Q: The target is a bacterial glutaredoxin family protein: MTGSPHITFVTRDRCSICEDLHERVLAHTKRLGIDVVTVDVDTDPALLERYGHTVPVLLRADGTVLAAGRVSTPSLLVALVAAKRSNR
The starting antibody Fv, numbered sequentially along its heavy (HC) and light (LC) chains, is: VH: QVQLVQSGAEVKKPGASVKVSCKASGYNIIFYIMNWVRQAPGQGLEWMGWIIPALGNANYAQKVQGRVTMTADTSTSTAYMDLRSLRSDDTAVYYCARGQNLSLIYTNKGMDVWGQGTTVTVSS VL: DIVMTQTPLSLSVTPGQPASISCKSSQSLLRGRGRQLLYWYLQKPGQPPQLLIYEASNRASGVPDRFSGSGSGTDFTLKISRVEAEDVGIYYCMQQYGLPHTFGQGTKVEIK

A: All structures and binding effects here are computed rather than measured.

Q: The first step pairs HC S103K with HC I105W in CDR-H3. S103 grazes target V36, while I105 rests against target H22 and T38. Is the change predicted to favor binding?

A: Yes, the prediction is favorable, and this becomes the current lead. K103 forms a salt bridge with target D35. W105 keeps the old contacts, reaches T11 and hydrogen-bonds to H22. Charge pairing and a broader ring could both help, but their contributions can't be separated.

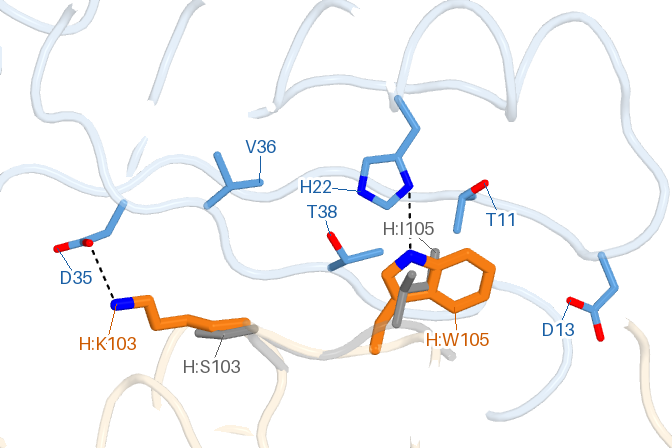
HC S103K and I105W beside target H22, D35 and T38, with old side chains gray, new ones orange and target residues blue. Throughout, dashed lines are the polar contacts of just the one model drawn; the discussion ignores those that don't recur across predictions.

Q: In CDR-L1, the LC G32 backbone hydrogen-bonds to target D13, and LC R33 brushes E19. Tell me if LC G32P with R33K compromises predicted binding.

A: No, modelled binding is intact, and the lead stays. Proline, lacking a backbone NH, trades the hydrogen bond for packing against target D13 and R14, perhaps an even exchange. K33 remains marginal.

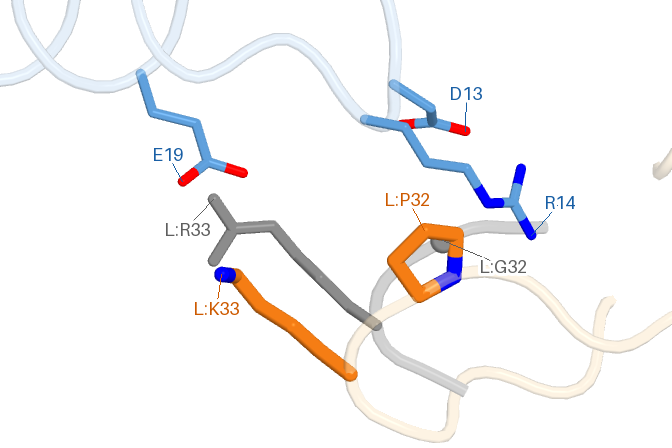
LC G32P and R33K near target D13, R14 and E19.

Q: In CDR-H2, HC L55 lies against target T8, V39 and L47, and HC N59 hydrogen-bonds to D44. Might HC L55F with N59F be expected to bind more poorly?

A: Yes, poorer binding is expected. F55 exchanges target V39 for L59, while F59 meets P45 but cannot hydrogen-bond to D44. Either the lost bond or the added bulk could be responsible.

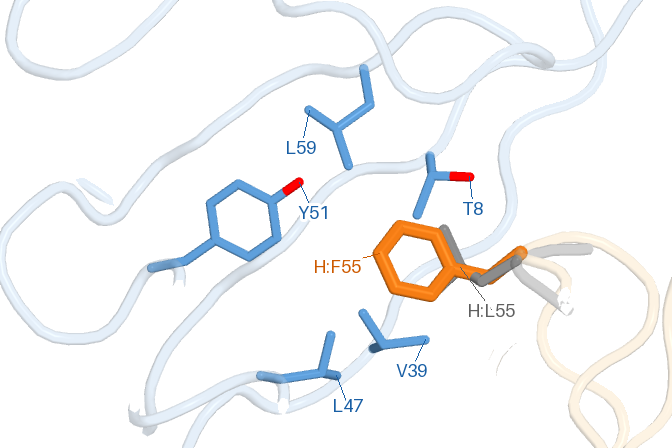
HC L55F among target T8, V39, L47 and L59.

Q: HC L102 in CDR-H3 covers target V37 and V39 and makes a backbone-to-backbone hydrogen bond with T38. Would ordering HC L102N give me a better predicted binder?

A: No, a far worse one is predicted. N102 hardly reaches target T38, and the HC N59 hydrogen bond and HC K103 salt bridge also disappear. A polar amide suits two valines poorly, so leucine probably anchors the loop against this strand.

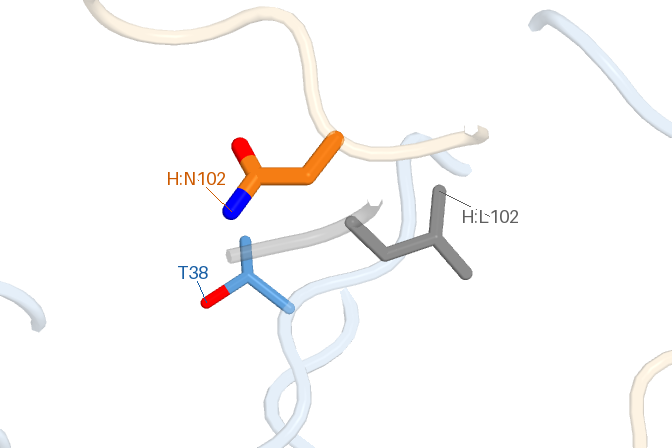
HC L102N by target T38, with the old binder laid onto the new pose.

Q: LC L99 in CDR-L3 now touches target T43. Does LC L99I impair modelled binding?

A: No, it improves the prediction and joins the current lead. I99 settles against target P45, and HC L55 shifts from target V39 to L59. Isoleucine's branching may fit better, but the contacts don't fully explain the gain, since the HC K103 salt bridge and LC G32 hydrogen bond drop out.

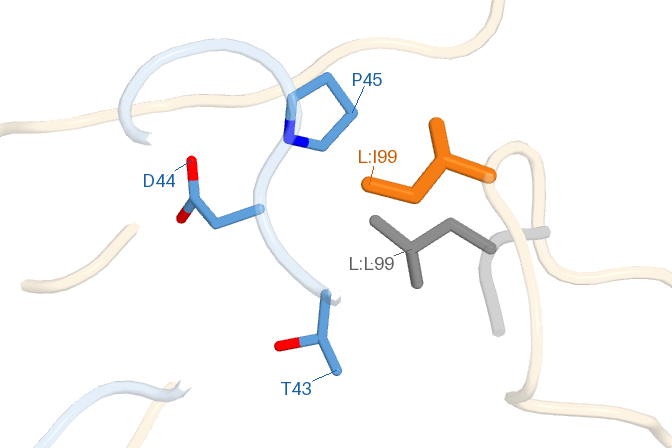
LC L99I beside target T43, D44 and P45.

Q: HC N57 in CDR-H2 hydrogen-bonds to target D44 and leans on L47. Is HC N57S predicted to be favorable?

A: It is predicted to be neutral, so N57 stays. The shorter serine only skims target A46 and L47. The lost bond seems dispensable, perhaps because HC N59 can also serve D44.

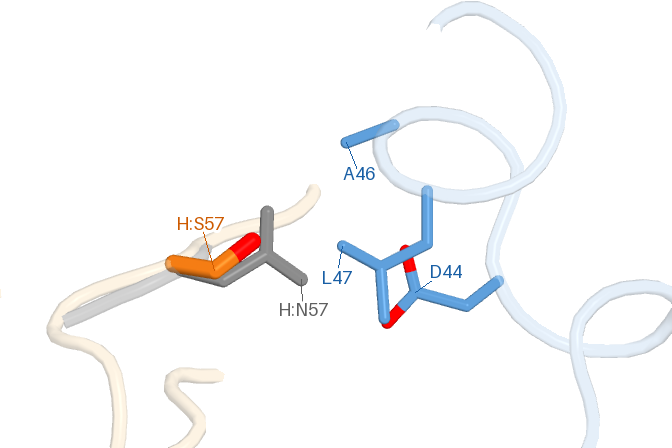
HC N57S near target D44, A46 and L47.

Q: HC N28 in CDR-H1 touches target M1, and HC N57 still contacts D44 and L47. Tell me if HC N28D with N57Y compromises computed binding.

A: Yes, computed binding suffers. D28 has no lasting contact, while Y57 keeps the target D44 bond and L47 packing. More residues gather around D44, so crowding is possible, but the contacts single out neither substitution.

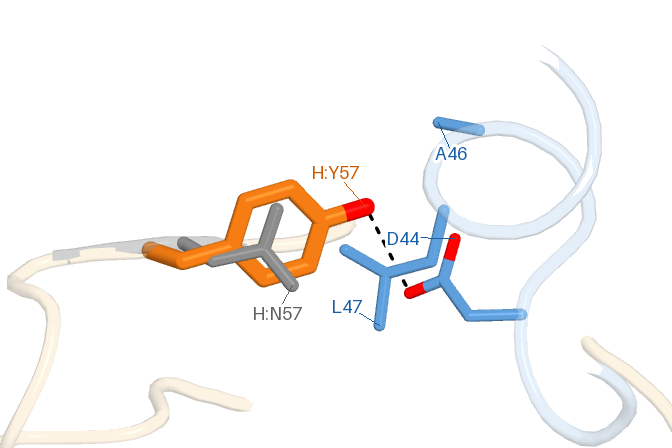
HC N57Y with target D44, A46 and L47.

Q: HC F31 in CDR-H1 lies over target D35 and V37, whereas LC H101 in CDR-L3 has no stable target contact. Might HC F31L with LC H101L be expected to bind more poorly?

A: Yes, much poorer binding is expected, despite salt bridges appearing elsewhere. L31 only grazes target V37, and L101 still makes no steady contact. Losing the ring's coverage may matter, though the LC substitution could act indirectly.

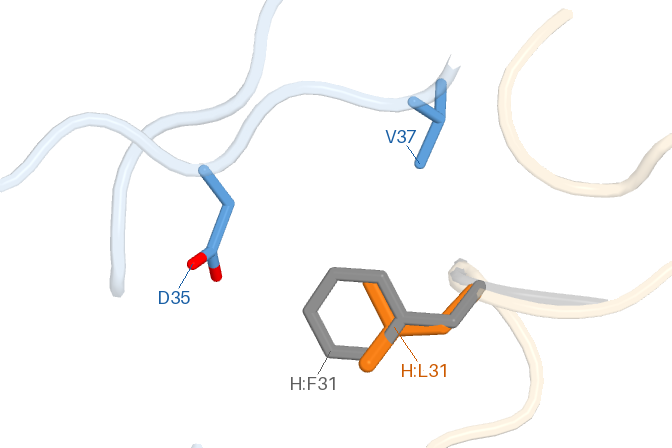
HC F31L beside target D35 and V37.

Q: HC I52 in CDR-H2 sits against target V39. Would ordering HC I52M give me a better predicted binder?

A: No, an equivalent one is predicted, and I52 stays. Methionine makes the same contact, suggesting that either hydrophobic shape can cover this valine.

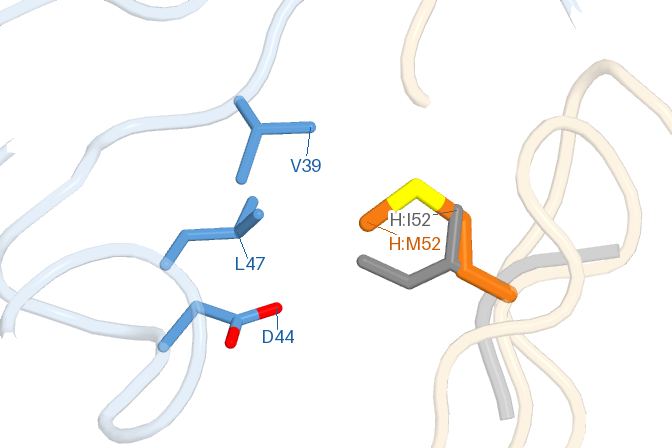
HC I52M near target V39, D44 and L47.

Q: HC F31 contacts target D35 and V37, and HC L55 contacts target T8, L47 and L59. Does HC F31H with L55I impair modelled binding?

A: No, modelled binding improves, making this the current lead. H31 retains a ring against target D35 and adds a hydrogen bond to it. I55 keeps leucine's partners and reaches G63. The HC K103 salt bridge returns, and HC W50 engages target T43 and D44. Both substitutions look chemically apt, but neither is tested alone.

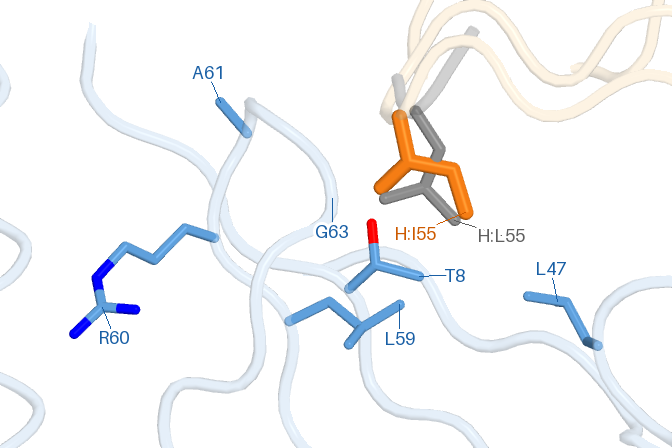
HC L55I among target T8, L47, L59 and G63.

Q: HC W105 spans target T11, H22, T38 and D40, and LC I99 meets P45. Is reverting both, with HC W105I and LC I99L, predicted to be favorable?

A: No, the prediction is unfavorable. I105 reaches only target H22 and T38, L99 still touches P45, and CDR-H2 loses some packing. Reduced coverage at HC 105 is plausible, but the LC reversal also undoes an earlier gain.

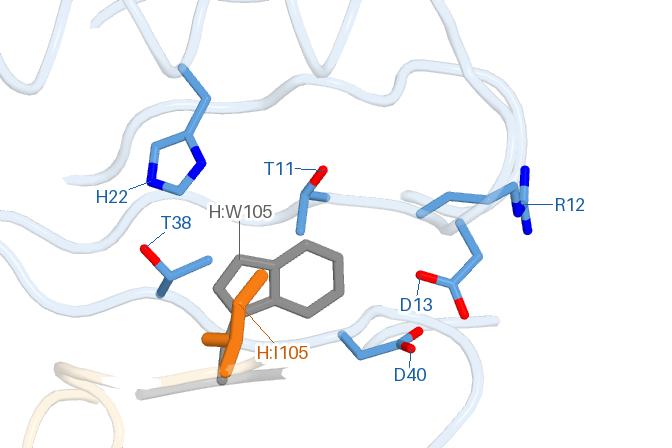
HC W105I near target T11, H22, T38 and D40.

Q: HC I30 in CDR-H1 rests on target H6, and LC G32 now just brushes D13. Tell me if HC I30L with LC G32P compromises predicted binding.

A: No, predicted binding holds, and the lead is unchanged. L30 keeps the target H6 contact, and P32 again meets D13 and R14. Both positions seem to have some latitude.

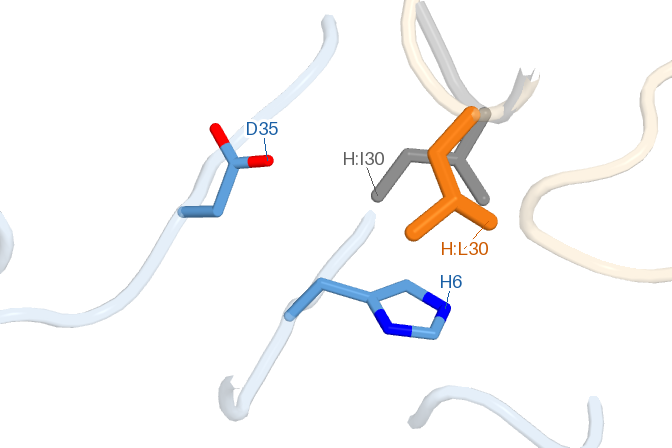
HC I30L beside target H6 and D35.

Q: HC I55 nestles among target T8, L47, L59 and G63, while LC R31 in CDR-L1 touches T43. Might HC I55W with LC R31N be expected to bind more poorly?

A: Yes, weaker binding is expected. W55 keeps the same partners, but N31 loses steady contact, and HC W50 loses its target T43 contact and D44 bond. Tryptophan's bulk may displace its neighbors, or the arginine may be missed.

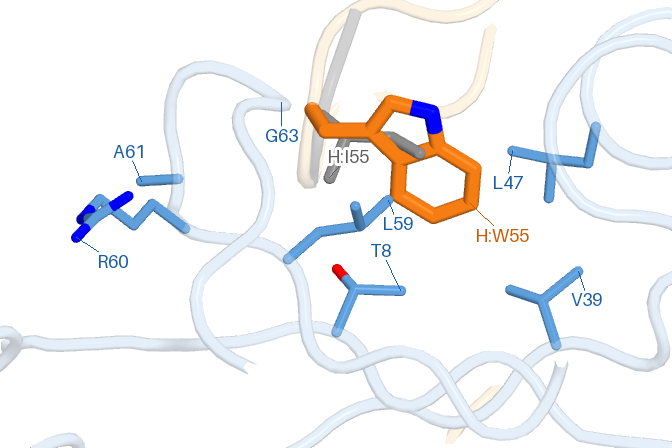
HC I55W among target T8, L47, L59 and G63.

Q: LC G32 still only skims target D13. Would ordering LC G32R give me a better predicted binder?

A: No, the prediction is about the same, so glycine stays. R32 hydrogen-bonds to the target D13 backbone and lies against D13 and R14, while LC R31 leaves T43. As with proline, extra contact here seems to add little.

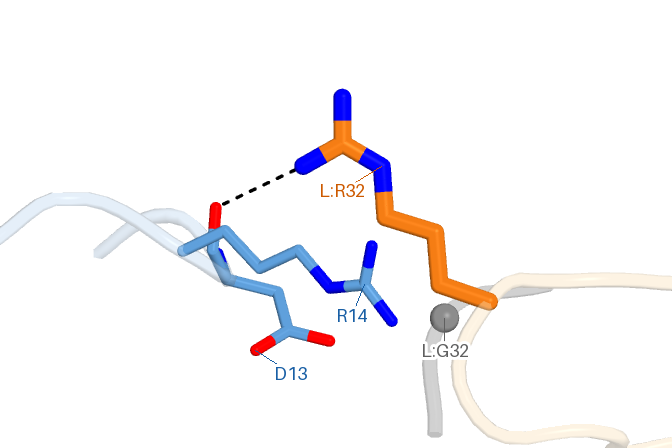
LC G32R beside target D13 and R14.

Q: HC I30 touches target H6, and HC L102 holds the V37 to V39 stretch. Does HC I30R with L102K impair modelled binding?

A: Yes, it is severely impaired in the model. No reliable pose emerges, so new contacts can't be described. A charge against the valines would plausibly be costly, consistent with L102N, but R30 may contribute.

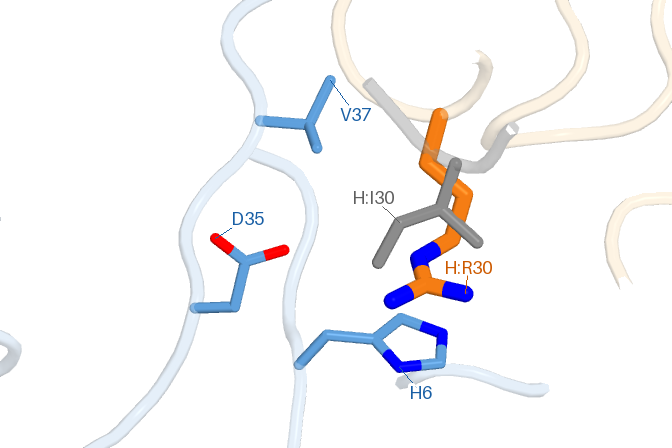
HC I30R with target H6, D35 and V37.

Q: HC I55 contacts target T8, L47, L59 and G63, and HC N59 bonds to D44 and the A46 backbone. Is HC I55F with N59F predicted to be favorable?

A: No, it is predicted to be strongly unfavorable. F55 retains only target T8 and L47, and F59 trades both hydrogen bonds for contact with P45. HC I52 and N57 lose packing too. The two rings may unseat CDR-H2, though their effects remain entangled.

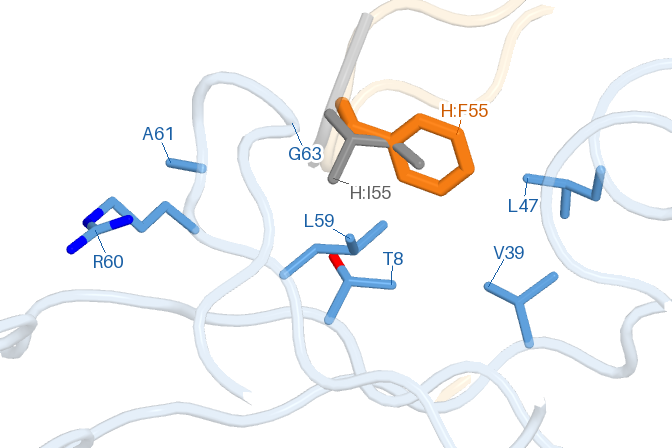
HC I55F near target T8, L47, L59 and G63.

Q: HC N59 bonds to target D44 and A46, and HC W105 covers T11, H22, T38 and D40. Tell me if HC N59A with W105H compromises computed binding.

A: Yes, computed binding is weaker. A59 loses both bonds, and H105 contacts just target H22 and L26. New CDR-L1 salt bridges apparently don't compensate. Either smaller side chain could account for the decline.

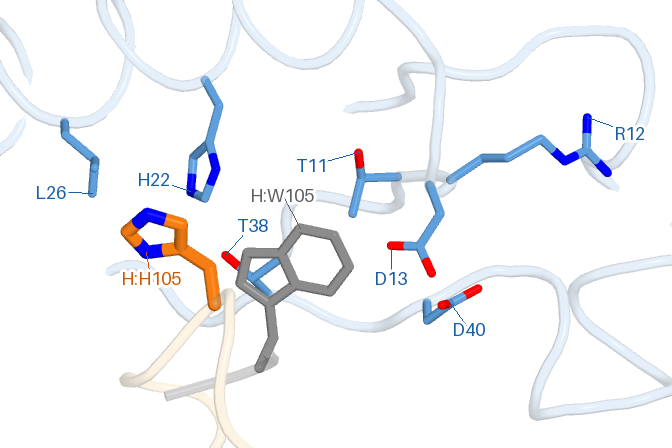
HC W105H near target T11, H22, L26 and T38.

Q: HC I52 touches target V39, while HC K103 pairs with D35 and bonds to the V36 backbone. Might HC I52K with K103Y be expected to bind more poorly?

A: Yes, poorer binding is expected. K52 keeps target V39 and gains a salt bridge with D44, but HC W50 loses its bond there, and Y103 scarcely reaches D35 or V36. The new charge pair may not repay the lost one, or lysine may be too polar beside V39.

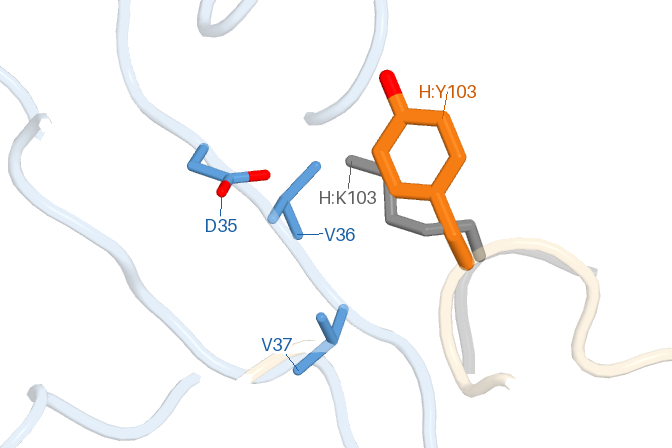
HC K103Y beside target D35, V36 and V37.

Q: Which design is best overall?

A: The one carrying HC F31H, L55I, S103K and I105W with LC L99I. It is predicted to bind far better than the starting design, with a confidently modelled interface. Its sequence is: VH: QVQLVQSGAEVKKPGASVKVSCKASGYNIIHYIMNWVRQAPGQGLEWMGWIIPAIGNANYAQKVQGRVTMTADTSTSTAYMDLRSLRSDDTAVYYCARGQNLKLWYTNKGMDVWGQGTTVTVSS VL: DIVMTQTPLSLSVTPGQPASISCKSSQSLLRGRGRQLLYWYLQKPGQPPQLLIYEASNRASGVPDRFSGSGSGTDFTLKISRVEAEDVGIYYCMQQYGIPHTFGQGTKVEIK

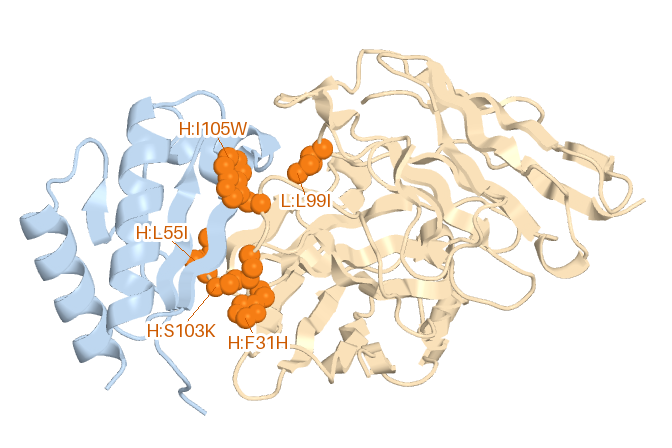
The whole final complex, with the target pale blue, the binder pale orange and side chains that differ from the start as orange spheres.

Q: What does this target want from a binder?

A: The predictions favor a hydrophobic grip on the target strand around V37 to V39. HC L102 is the clearest anchor, covering both valines and pairing backbones with T38, helped by isoleucine or methionine at HC 52. They also favor a broad tryptophan at HC 105 across target T11, H22, T38 and D40, a compact branched side chain at HC 55 against target T8, L47 and L59, and isoleucine at LC 99 by target P45.

The nearby acids appear to want polar partners: HC H31 and K103 for target D35, and HC W50 and N59 for target D44. HC 30 and LC 32 look more forgiving, and HC 57 accepts serine.

Above all, the predictions argue against polar or charged residues at HC 102. On weaker evidence from paired substitutions, they discourage aromatics at HC 55, shrinking HC W105, and giving up the polar contacts of HC N59 or K103. Additional contacts alone do not reliably improve predicted binding.